Interviewer: A tyrosine on one of the target's helices has side chains from two binder helices gathered around it. The target is a bacterial RES domain-containing protein, and the binder is a 63-residue minibinder.

The target sequence is: MAAETRSFWRIVKHRYAAHAMDGEGARLYGGRWNLRDTTAVYLSESLSLAALELFVHLAPEDSRLRFVAIEVVVPADVAVETVGIGELPDDWTSEPPLEGTQRIGTEWCESMRTAFLRIPSAIVPGEWNVLLNPRHPDWQRCATGKPVAFGFDGRMWKK

The starting binder is: MPRFRSRREGLEIARGADEENNSPMLNEIVRQIREEFGADAAREALDDMGLDYDEWLEAEEER

Co-folded model of the target and the binder:
Amino acid sequence: MAAETRSFWRIVKHRYAAHAMDGEGARLYGGRWNLRDTTAVYLSESLSLAALELFVHLAPEDSRLRFVAIEVVVPADVAVETVGIGELPDDWTSEPPLEGTQRIGTEWCESMRTAFLRIPSAIVPGEWNVLLNPRHPDWQRCATGKPVAFGFDGRMWKK
Amino acid sequence: MPRFRSRREGLEIARGADEENNSPMLNEIVRQIREEFGADAAREALDDMGLDYDEWLEAEEER
């Protein structure tokens, strides 16, 4: 029988396509689930969630930007750890992000327990994003698709 | 925002914010680069991201 897989998605600006999975962006700046200097890659369980996670940070002038979508194909037997809602600090959806969730993701990265950490979306209740630790050996068992041009429908840029 | 340790650090943090699609924080970072290291450094940061300094400055002054 063919090996089972699942897919995660990342959308990046076109200029970052060749480096989309190296975790440098999050290392340089940090995010909701990592402290600065921790290498991590932010993925989503669906392309539509990846698009929403991106869009909430865009300004109207960003309509000129070129994006690519990249599929990450993960063998079904690669372990994925999940952080449940009940494990989170009460203020975990705060903007800007706070240390509580940053410490959770950073400690997971440092533990090297799994290559992937499934985390709830702060934007779409009931849906999930995924952190990738690209230094974890199971990452070498995954494949990335070729970058595919991605654009937001023009109607989305209305106020 | 904490002071950057160097011009190079500022540019790296700006790239990180840009790569992670955090436009509001990117603007704040570029503003701080300009304050700490001058217009040439802010121009370099924006050039690295494919953005024009004069356009950015004009929009910034309108905010």

What does the site look like, and how is binding judged?

Designer: That tyrosine is the target's Y29. The binder's first helix lies against it and the target's L28, G25 and Y16, close to the positive K13 and R15. The second helix begins beside the target's H57 and D62. All structures and binding changes here are computed predictions, with no laboratory measurement behind them.

Interviewer: What happens when the binder takes the mutations A17L and D18I?

Designer: They are predicted to weaken binding greatly, so the start remains the running best. A17 rests against the target's Y29, while D18 forms salt bridges with its K13 and R15 and a hydrogen bond with Y16. Isoleucine can make none of those side-chain bonds, and leucine may crowd Y29. The variant has no reliable pose, so both explanations are inferences.

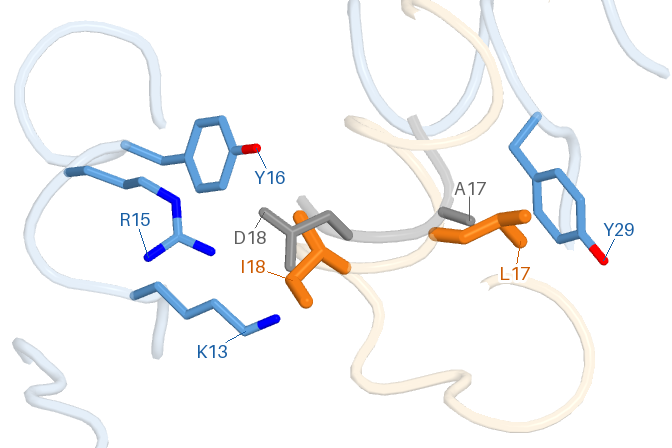
D18I and A17L laid onto the earlier pose near target K13, R15, Y16 and Y29, with old side chains gray, new ones orange and target residues blue. Here and below, any dashes link polar atoms that lie close in one sampled model; the text goes by what most predictions agree on, which may be fewer bonds.

Interviewer: How do E19Y and E55H fare?

Designer: Predicted affinity is far lower, and the pair is dropped. E19, in the first helix, touches the target's Y16 and G25, whereas E55 only grazes its R64. A tyrosine ring may be too bulky at 19, but no trustworthy complex emerges to show that.

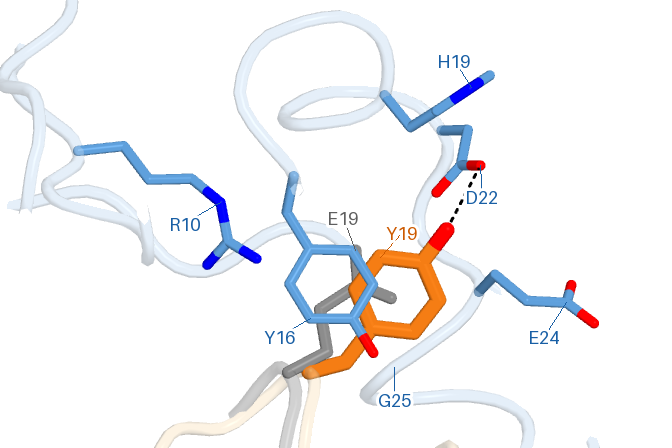
E19Y near target Y16, D22, E24 and G25.

Interviewer: And E19Q with E20M?

Designer: This pair is predicted to strengthen binding and becomes the running best. Glutamine removes a negative charge near the target's D22, keeps Y16 and G25, and adds contact with E24. Methionine gives up E20's salt bridge to the target's R10 and hydrogen bond to the A26 backbone, but still covers G25 and A26 and now reaches Y29 and Y42. Less repulsion and more nonpolar packing could each contribute.

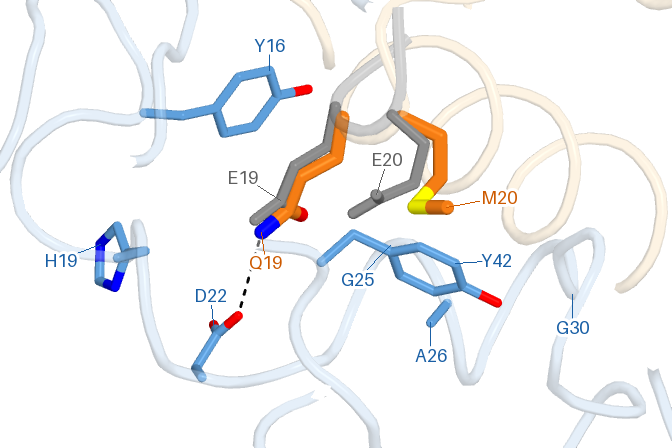
E19Q and E20M among target Y16, D22, G25, A26 and Y42.

Interviewer: What about D18E and P24K?

Designer: Predicted affinity is lower, so neither is kept. E18 retains the aspartate's bonds to the target's K13, R15 and Y16. P24, near the start of the second helix, only brushes the target's H57, while lysine hydrogen-bonds to the backbones of V56 and H57. The binder's E12 loses contact with the target's L28, but otherwise the contacts offer little explanation.

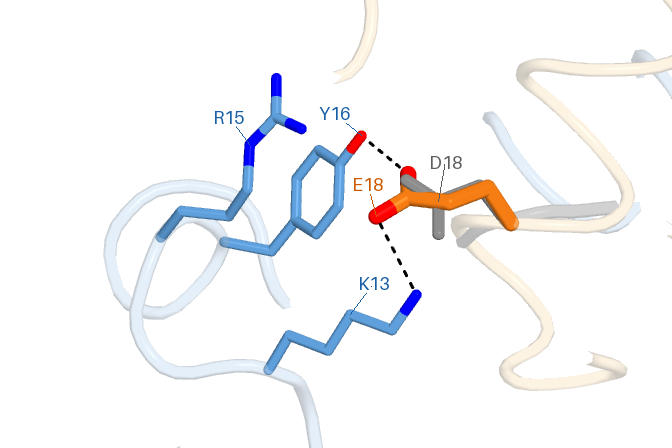
D18E beside target K13, R15 and Y16.

Interviewer: The next trial combines G16W, S23Y and M25S. What comes of it?

Designer: Binding is predicted to weaken sharply, and all are discarded. G16 sits just off the target's G25, L28 and Y29, where tryptophan may not fit. S23 hydrogen-bonds to the target's H57 and D62, and M25 leans on Y29. Tyrosine could crowd the former spot and serine leave a gap at the latter, though the pose is too uncertain to tell.

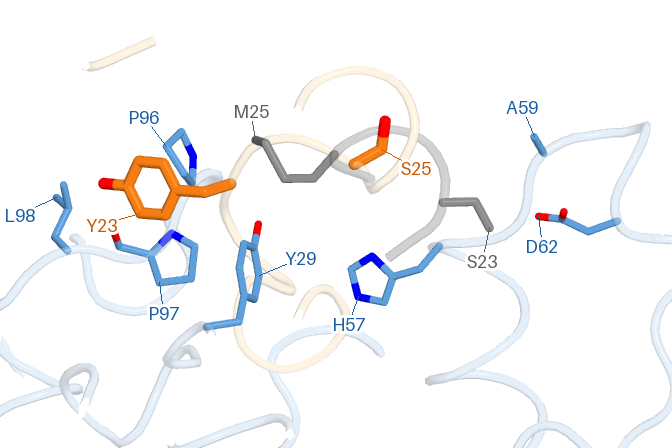
S23Y and M25S laid onto the earlier pose near target Y29, H57 and D62.

Interviewer: What do Q19L and M25E do?

Designer: They give a much lower predicted affinity, leaving the running best unchanged. L19 keeps the glutamine's packing on the target's Y16, E24 and G25. E25 still touches the target's Y29 and even hydrogen-bonds to it, but burying a charge in place of methionine may be costly. The binder's D18 and S23 also lose backbone bonds to the target's K13 and H57, respectively.

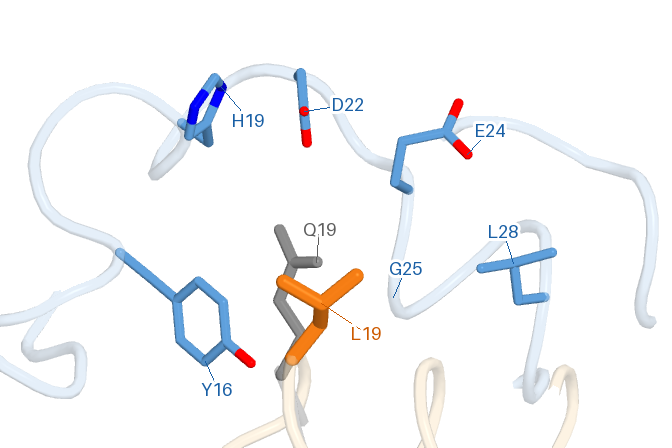
Q19L near target Y16, E24 and G25.

Interviewer: Suppose P24K comes with A59L?

Designer: Predicted affinity is higher, and both mutations enter the running best. K24 again bonds to the target's V56 and H57 backbones. Unlike proline, it has a backbone NH to donate. In the fourth helix, leucine reaches the target's E61, where alanine makes no steady contact. The binder's N21 and N22 also gain contacts with the target's I11 and H57. Since P24K also appears in a losing pair, it cannot take the credit alone.

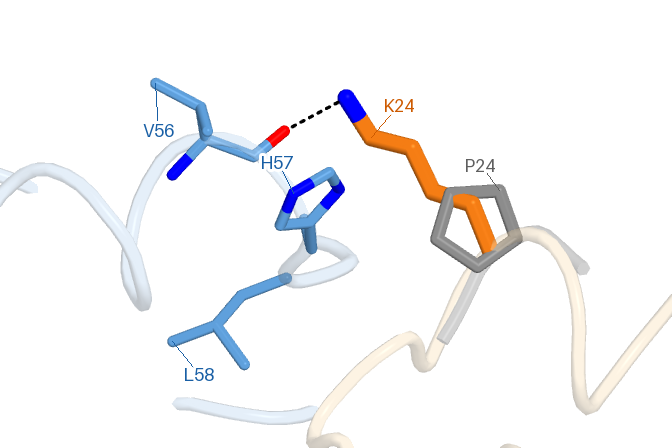
P24K beside target V56, H57 and L58.

Interviewer: How about D18L and K24R?

Designer: These are predicted to weaken binding severely and are set aside. Leucine cannot reproduce D18's side-chain bonds to the target's K13, R15 and Y16. Arginine keeps the lysine's charge but brings a broader tip near the target's V56 and H57. No dependable pose results, although the echo of D18I makes the lost polarity a reasonable suspect.

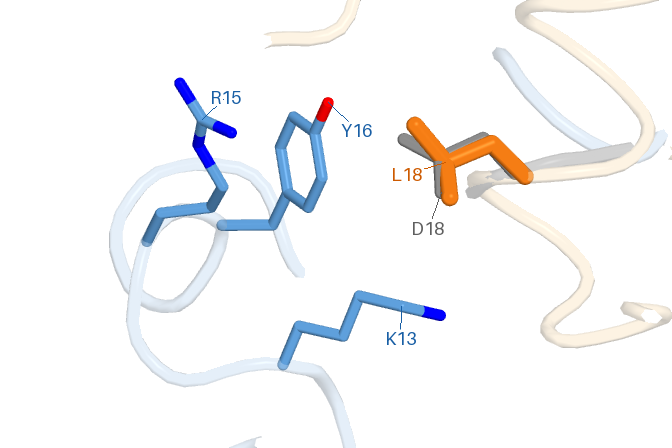
D18L beside target K13, R15 and Y16.

Interviewer: What is the outcome for D18E, Q19L and L51K together?

Designer: The combination is predicted to strengthen binding, so it becomes the running best. E18 holds the target's K13 and Y16, while giving up the R15 salt bridge and the K13 backbone bond. L19 loses a hydrogen bond to the target's D22 but preserves the packing on Y16, E24 and G25. K51, in a loop, puts a like charge near the target's K13, and the binder's D48 gains a backbone bond to the target's R15. These mixed changes don't clearly explain the gain. They do suggest that leucine is acceptable at 19, pointing to M25E in the earlier loss.

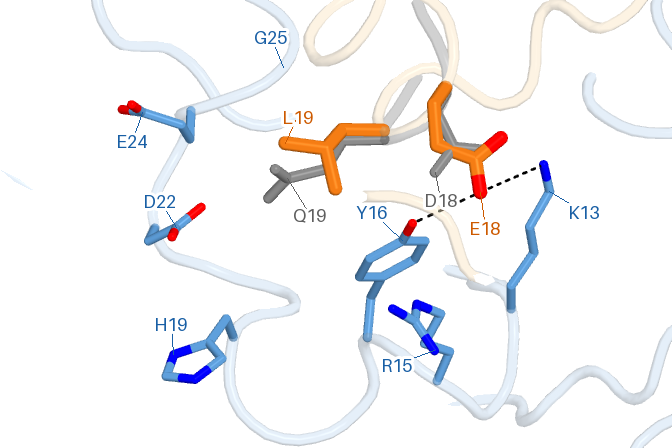
Q19L and D18E near target K13, R15, Y16, E24 and G25.

Interviewer: And if E18V is paired with L59V?

Designer: Predicted affinity falls a long way, and the pair is not kept. V18 still touches the target's Y16 but loses the hydrogen bond to it and the K13 salt bridge. The shorter V59 no longer reaches the target's E61, and the binder's N27 and R63 lose that partner too. Two separate patches loosen, so either could matter.

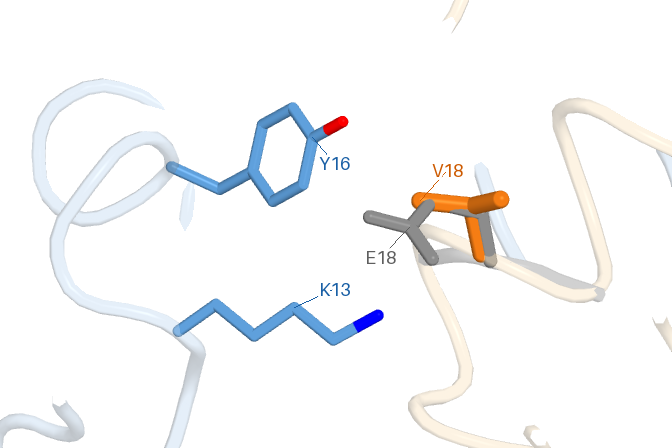
E18V beside target K13 and Y16.

Interviewer: What follows from A17E and L19F?

Designer: A far lower predicted affinity, so the running best stands. Glutamate puts a larger, charged group where alanine meets the target's Y29. Phenylalanine puts a rigid ring where leucine fits against its Y16, E24 and G25. Crowding is plausible at either position, but the binder cannot be placed with confidence.

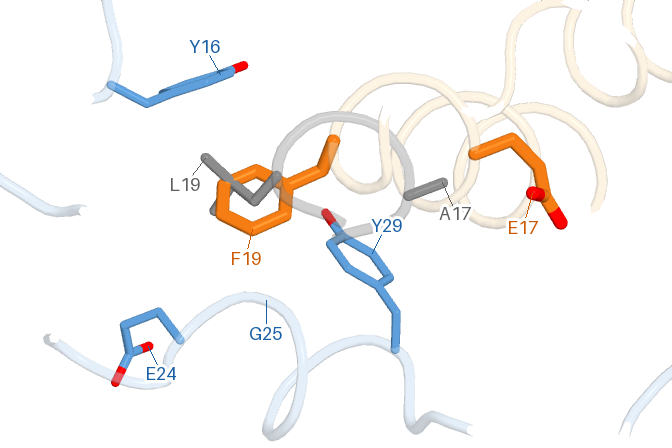
L19F and A17E near target Y16, E24, G25 and Y29.

Interviewer: How does the binder respond to E18N and E62A?

Designer: Predicted affinity is about the same, and the mutations are not adopted. Asparagine loses the salt bridge but hydrogen-bonds to the target's K13 and Y16. Position 62 has no steady target contact before or after. Set beside the isoleucine, leucine and valine variants, this suggests that hydrogen bonding matters more than charge at 18.

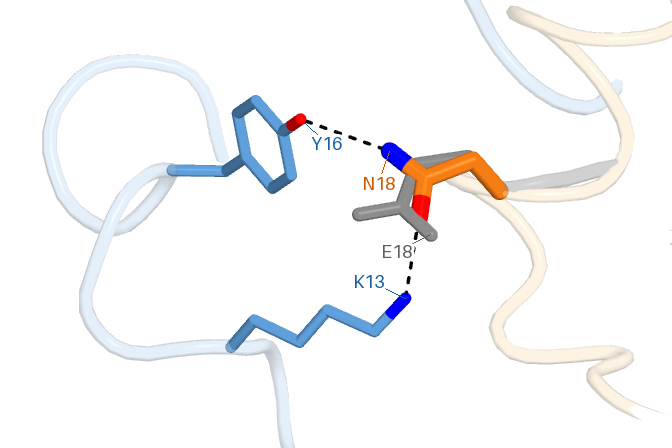
E18N beside target K13 and Y16.

Interviewer: Take A17W, L19K and M49V. What happens?

Designer: They are predicted to weaken binding drastically and go no further. Tryptophan is much larger than the alanine facing the target's Y29, and lysine brings charge into the leucine's spot by Y16. M49, in the third helix, makes a backbone bond with the target's R15, which valine could in principle keep. Without a credible pose, the cause stays open.

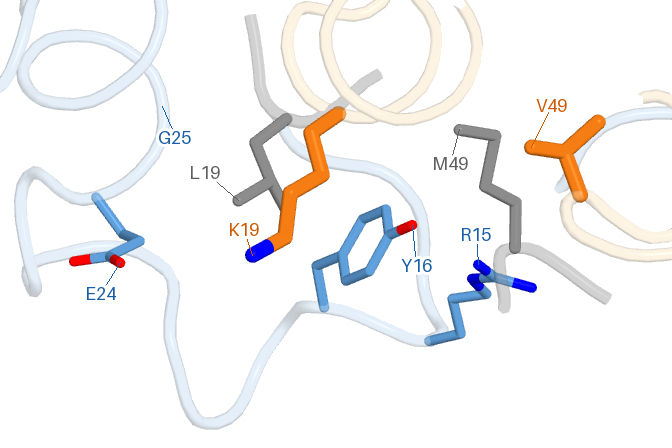
L19K and M49V near target R15, Y16, E24 and G25.

Interviewer: What about E12A and I29L?

Designer: Predicted binding is essentially unchanged, as is the running best. A12 keeps only a faint touch on the target's L28, where glutamate packs against it. The binder's L29 meets the target's Y29 just as isoleucine does. The glutamate seems dispensable, and the swap between similar nonpolar residues seems tolerated.

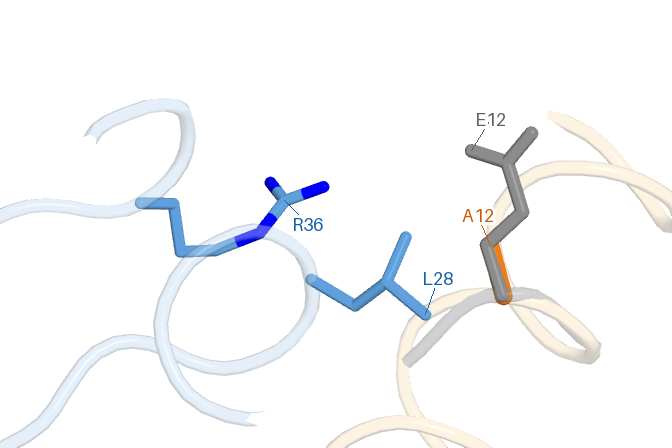
E12A near target L28 and R36.

Interviewer: And E9R with N27D?

Designer: These are predicted to weaken binding, so they are left out. E9's salt bridge with the target's R36 becomes a meeting of positive charges. N27's hydrogen bond with the target's E61 becomes a meeting of negative ones. Repulsion is a likely cause at either site, and the binder's K24 also loses its bond to the target's V56.

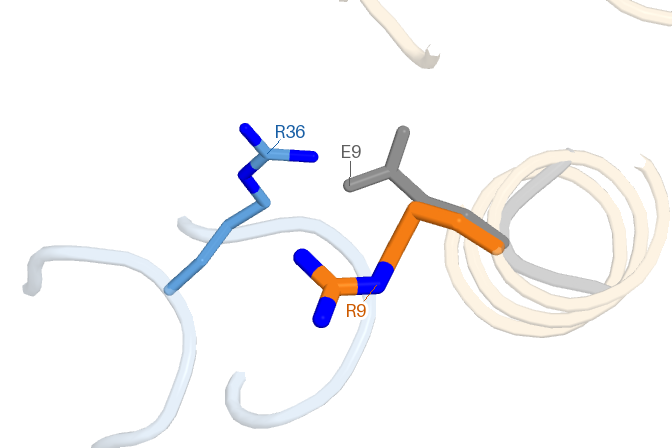
E9R beside target R36.

Interviewer: How do E12Y and R15I turn out?

Designer: Predicted affinity is much lower, and neither carries forward. The binder's E12 and R15 both lie against the target's L28. An aromatic ring and a branched side chain might fit there less well than those flexible ones, but no convincing pose is available to explain the loss.

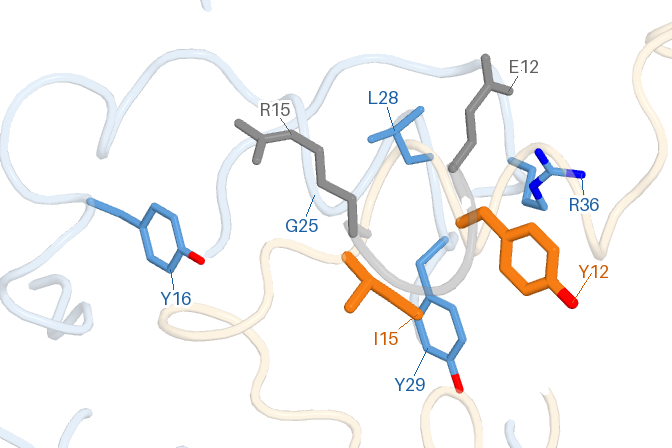
E12Y and R15I laid onto the earlier pose near target Y16, L28, Y29 and R36.

Interviewer: What do L19M and S23R bring?

Designer: A large drop in predicted affinity, so the running best holds. Methionine keeps the leucine's contacts with the target's Y16, E24 and G25. Arginine retains the backbone bond to the target's H57 and turns serine's hydrogen bond with D62 into a salt bridge. However, the binder's K24, N27 and D48 lose bonds to the target's V56, E61 and R15, respectively. The long arginine may gain its local contacts by shifting the rest of the binder.

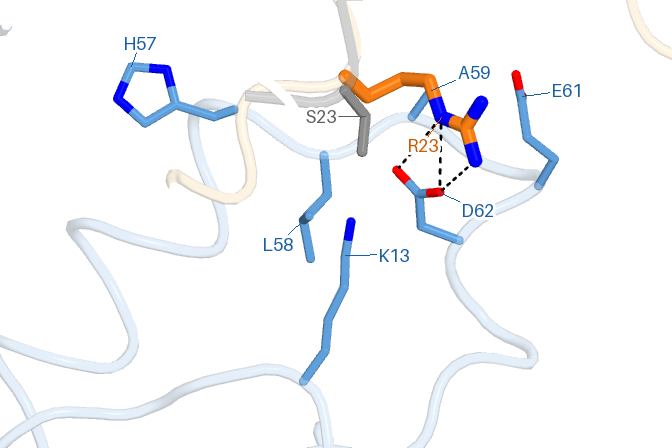
S23R near target H57, L58, A59, E61 and D62.

Interviewer: What is the effect of N21F, K24N and D47N?

Designer: Predicted affinity holds roughly level, and they are not carried forward. In the loop after the first helix, F21 trades a hydrogen bond to the target's I11 backbone for packing on V12, K13 and Y16, while keeping L54. N24 loses the lysine's bonds to the target's V56 and H57, and position 47 loses a glancing contact with its R15. New packing may offset the lost bonds.

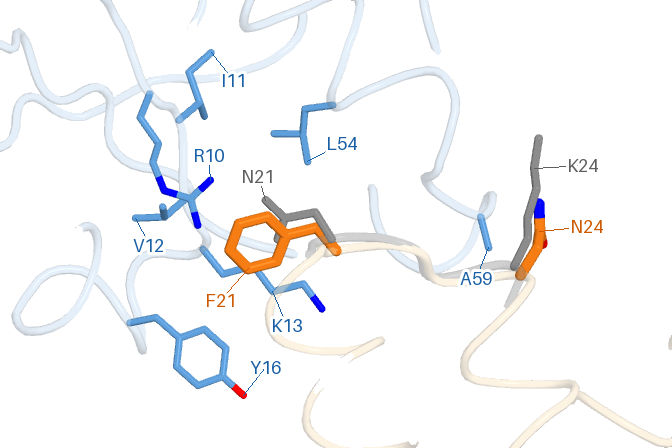
N21F and K24N near target I11, V12, K13, Y16, L54 and A59.

Interviewer: And E9R with N22K?

Designer: Binding is predicted to weaken steeply, and the pair is dropped. E9R again removes the acid that pairs with the target's R36. Lysine replaces a compact loop residue resting on the target's H57. The pose is unreliable, so their shares of the loss are unknown.

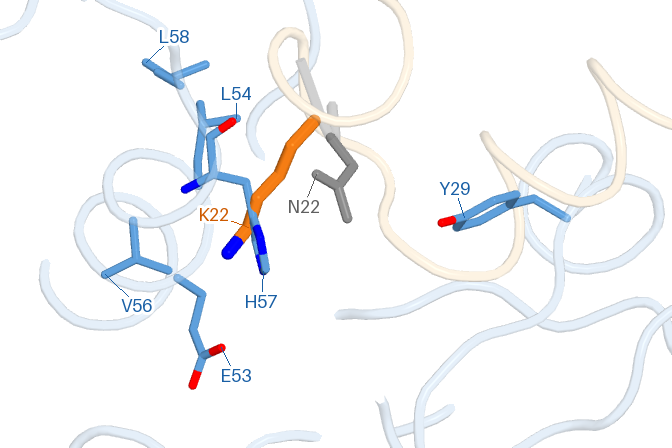
N22K laid onto the earlier pose near target L54, V56, H57 and L58.

Interviewer: Which design comes out best overall?

Designer: The one carrying D18E, E19L, E20M, P24K, L51K and A59L relative to the start. Its predicted affinity is far higher, and its interface is modelled with confidence.

Its sequence is: MPRFRSRREGLEIARGAELMNNSKMLNEIVRQIREEFGADAAREALDDMGKDYDEWLELEEER

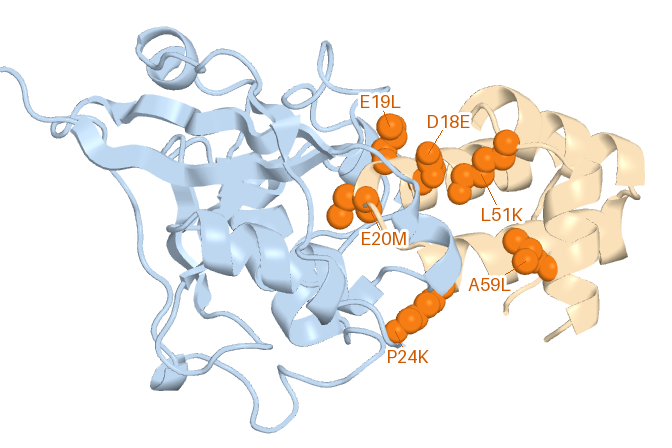
The final complex, with the target pale blue, the binder pale orange and side chains that differ from the start as orange spheres.

Interviewer: So what does this target want from a binder?

Designer: The predictions favor nonpolar packing around the target's Y29, supplied by the binder's I13, A17, M20, M25 and an isoleucine or leucine at 29. At binder position 18 they favor a hydrogen-bonding side chain, acidic or amide, for the target's K13 and Y16. At 19, leucine or glutamine suits the surface formed by the target's Y16, E24 and G25.

Around the edges, they favor an acid at binder position 9 for the target's R36, a small serine at 23 for its H57 and D62, and N27 and L59 beside its E61. K24 bonds to the target's backbone, though it appears replaceable in at least one combination.

Because every trial changes several residues, these preferences are inferences. The predictions argue against enlarging the binder's G16, A17 or S23, making 18 nonpolar, putting a ring at 19 or a charge at 25, and turning the bonds at 9 and 27 into like-charge pairs.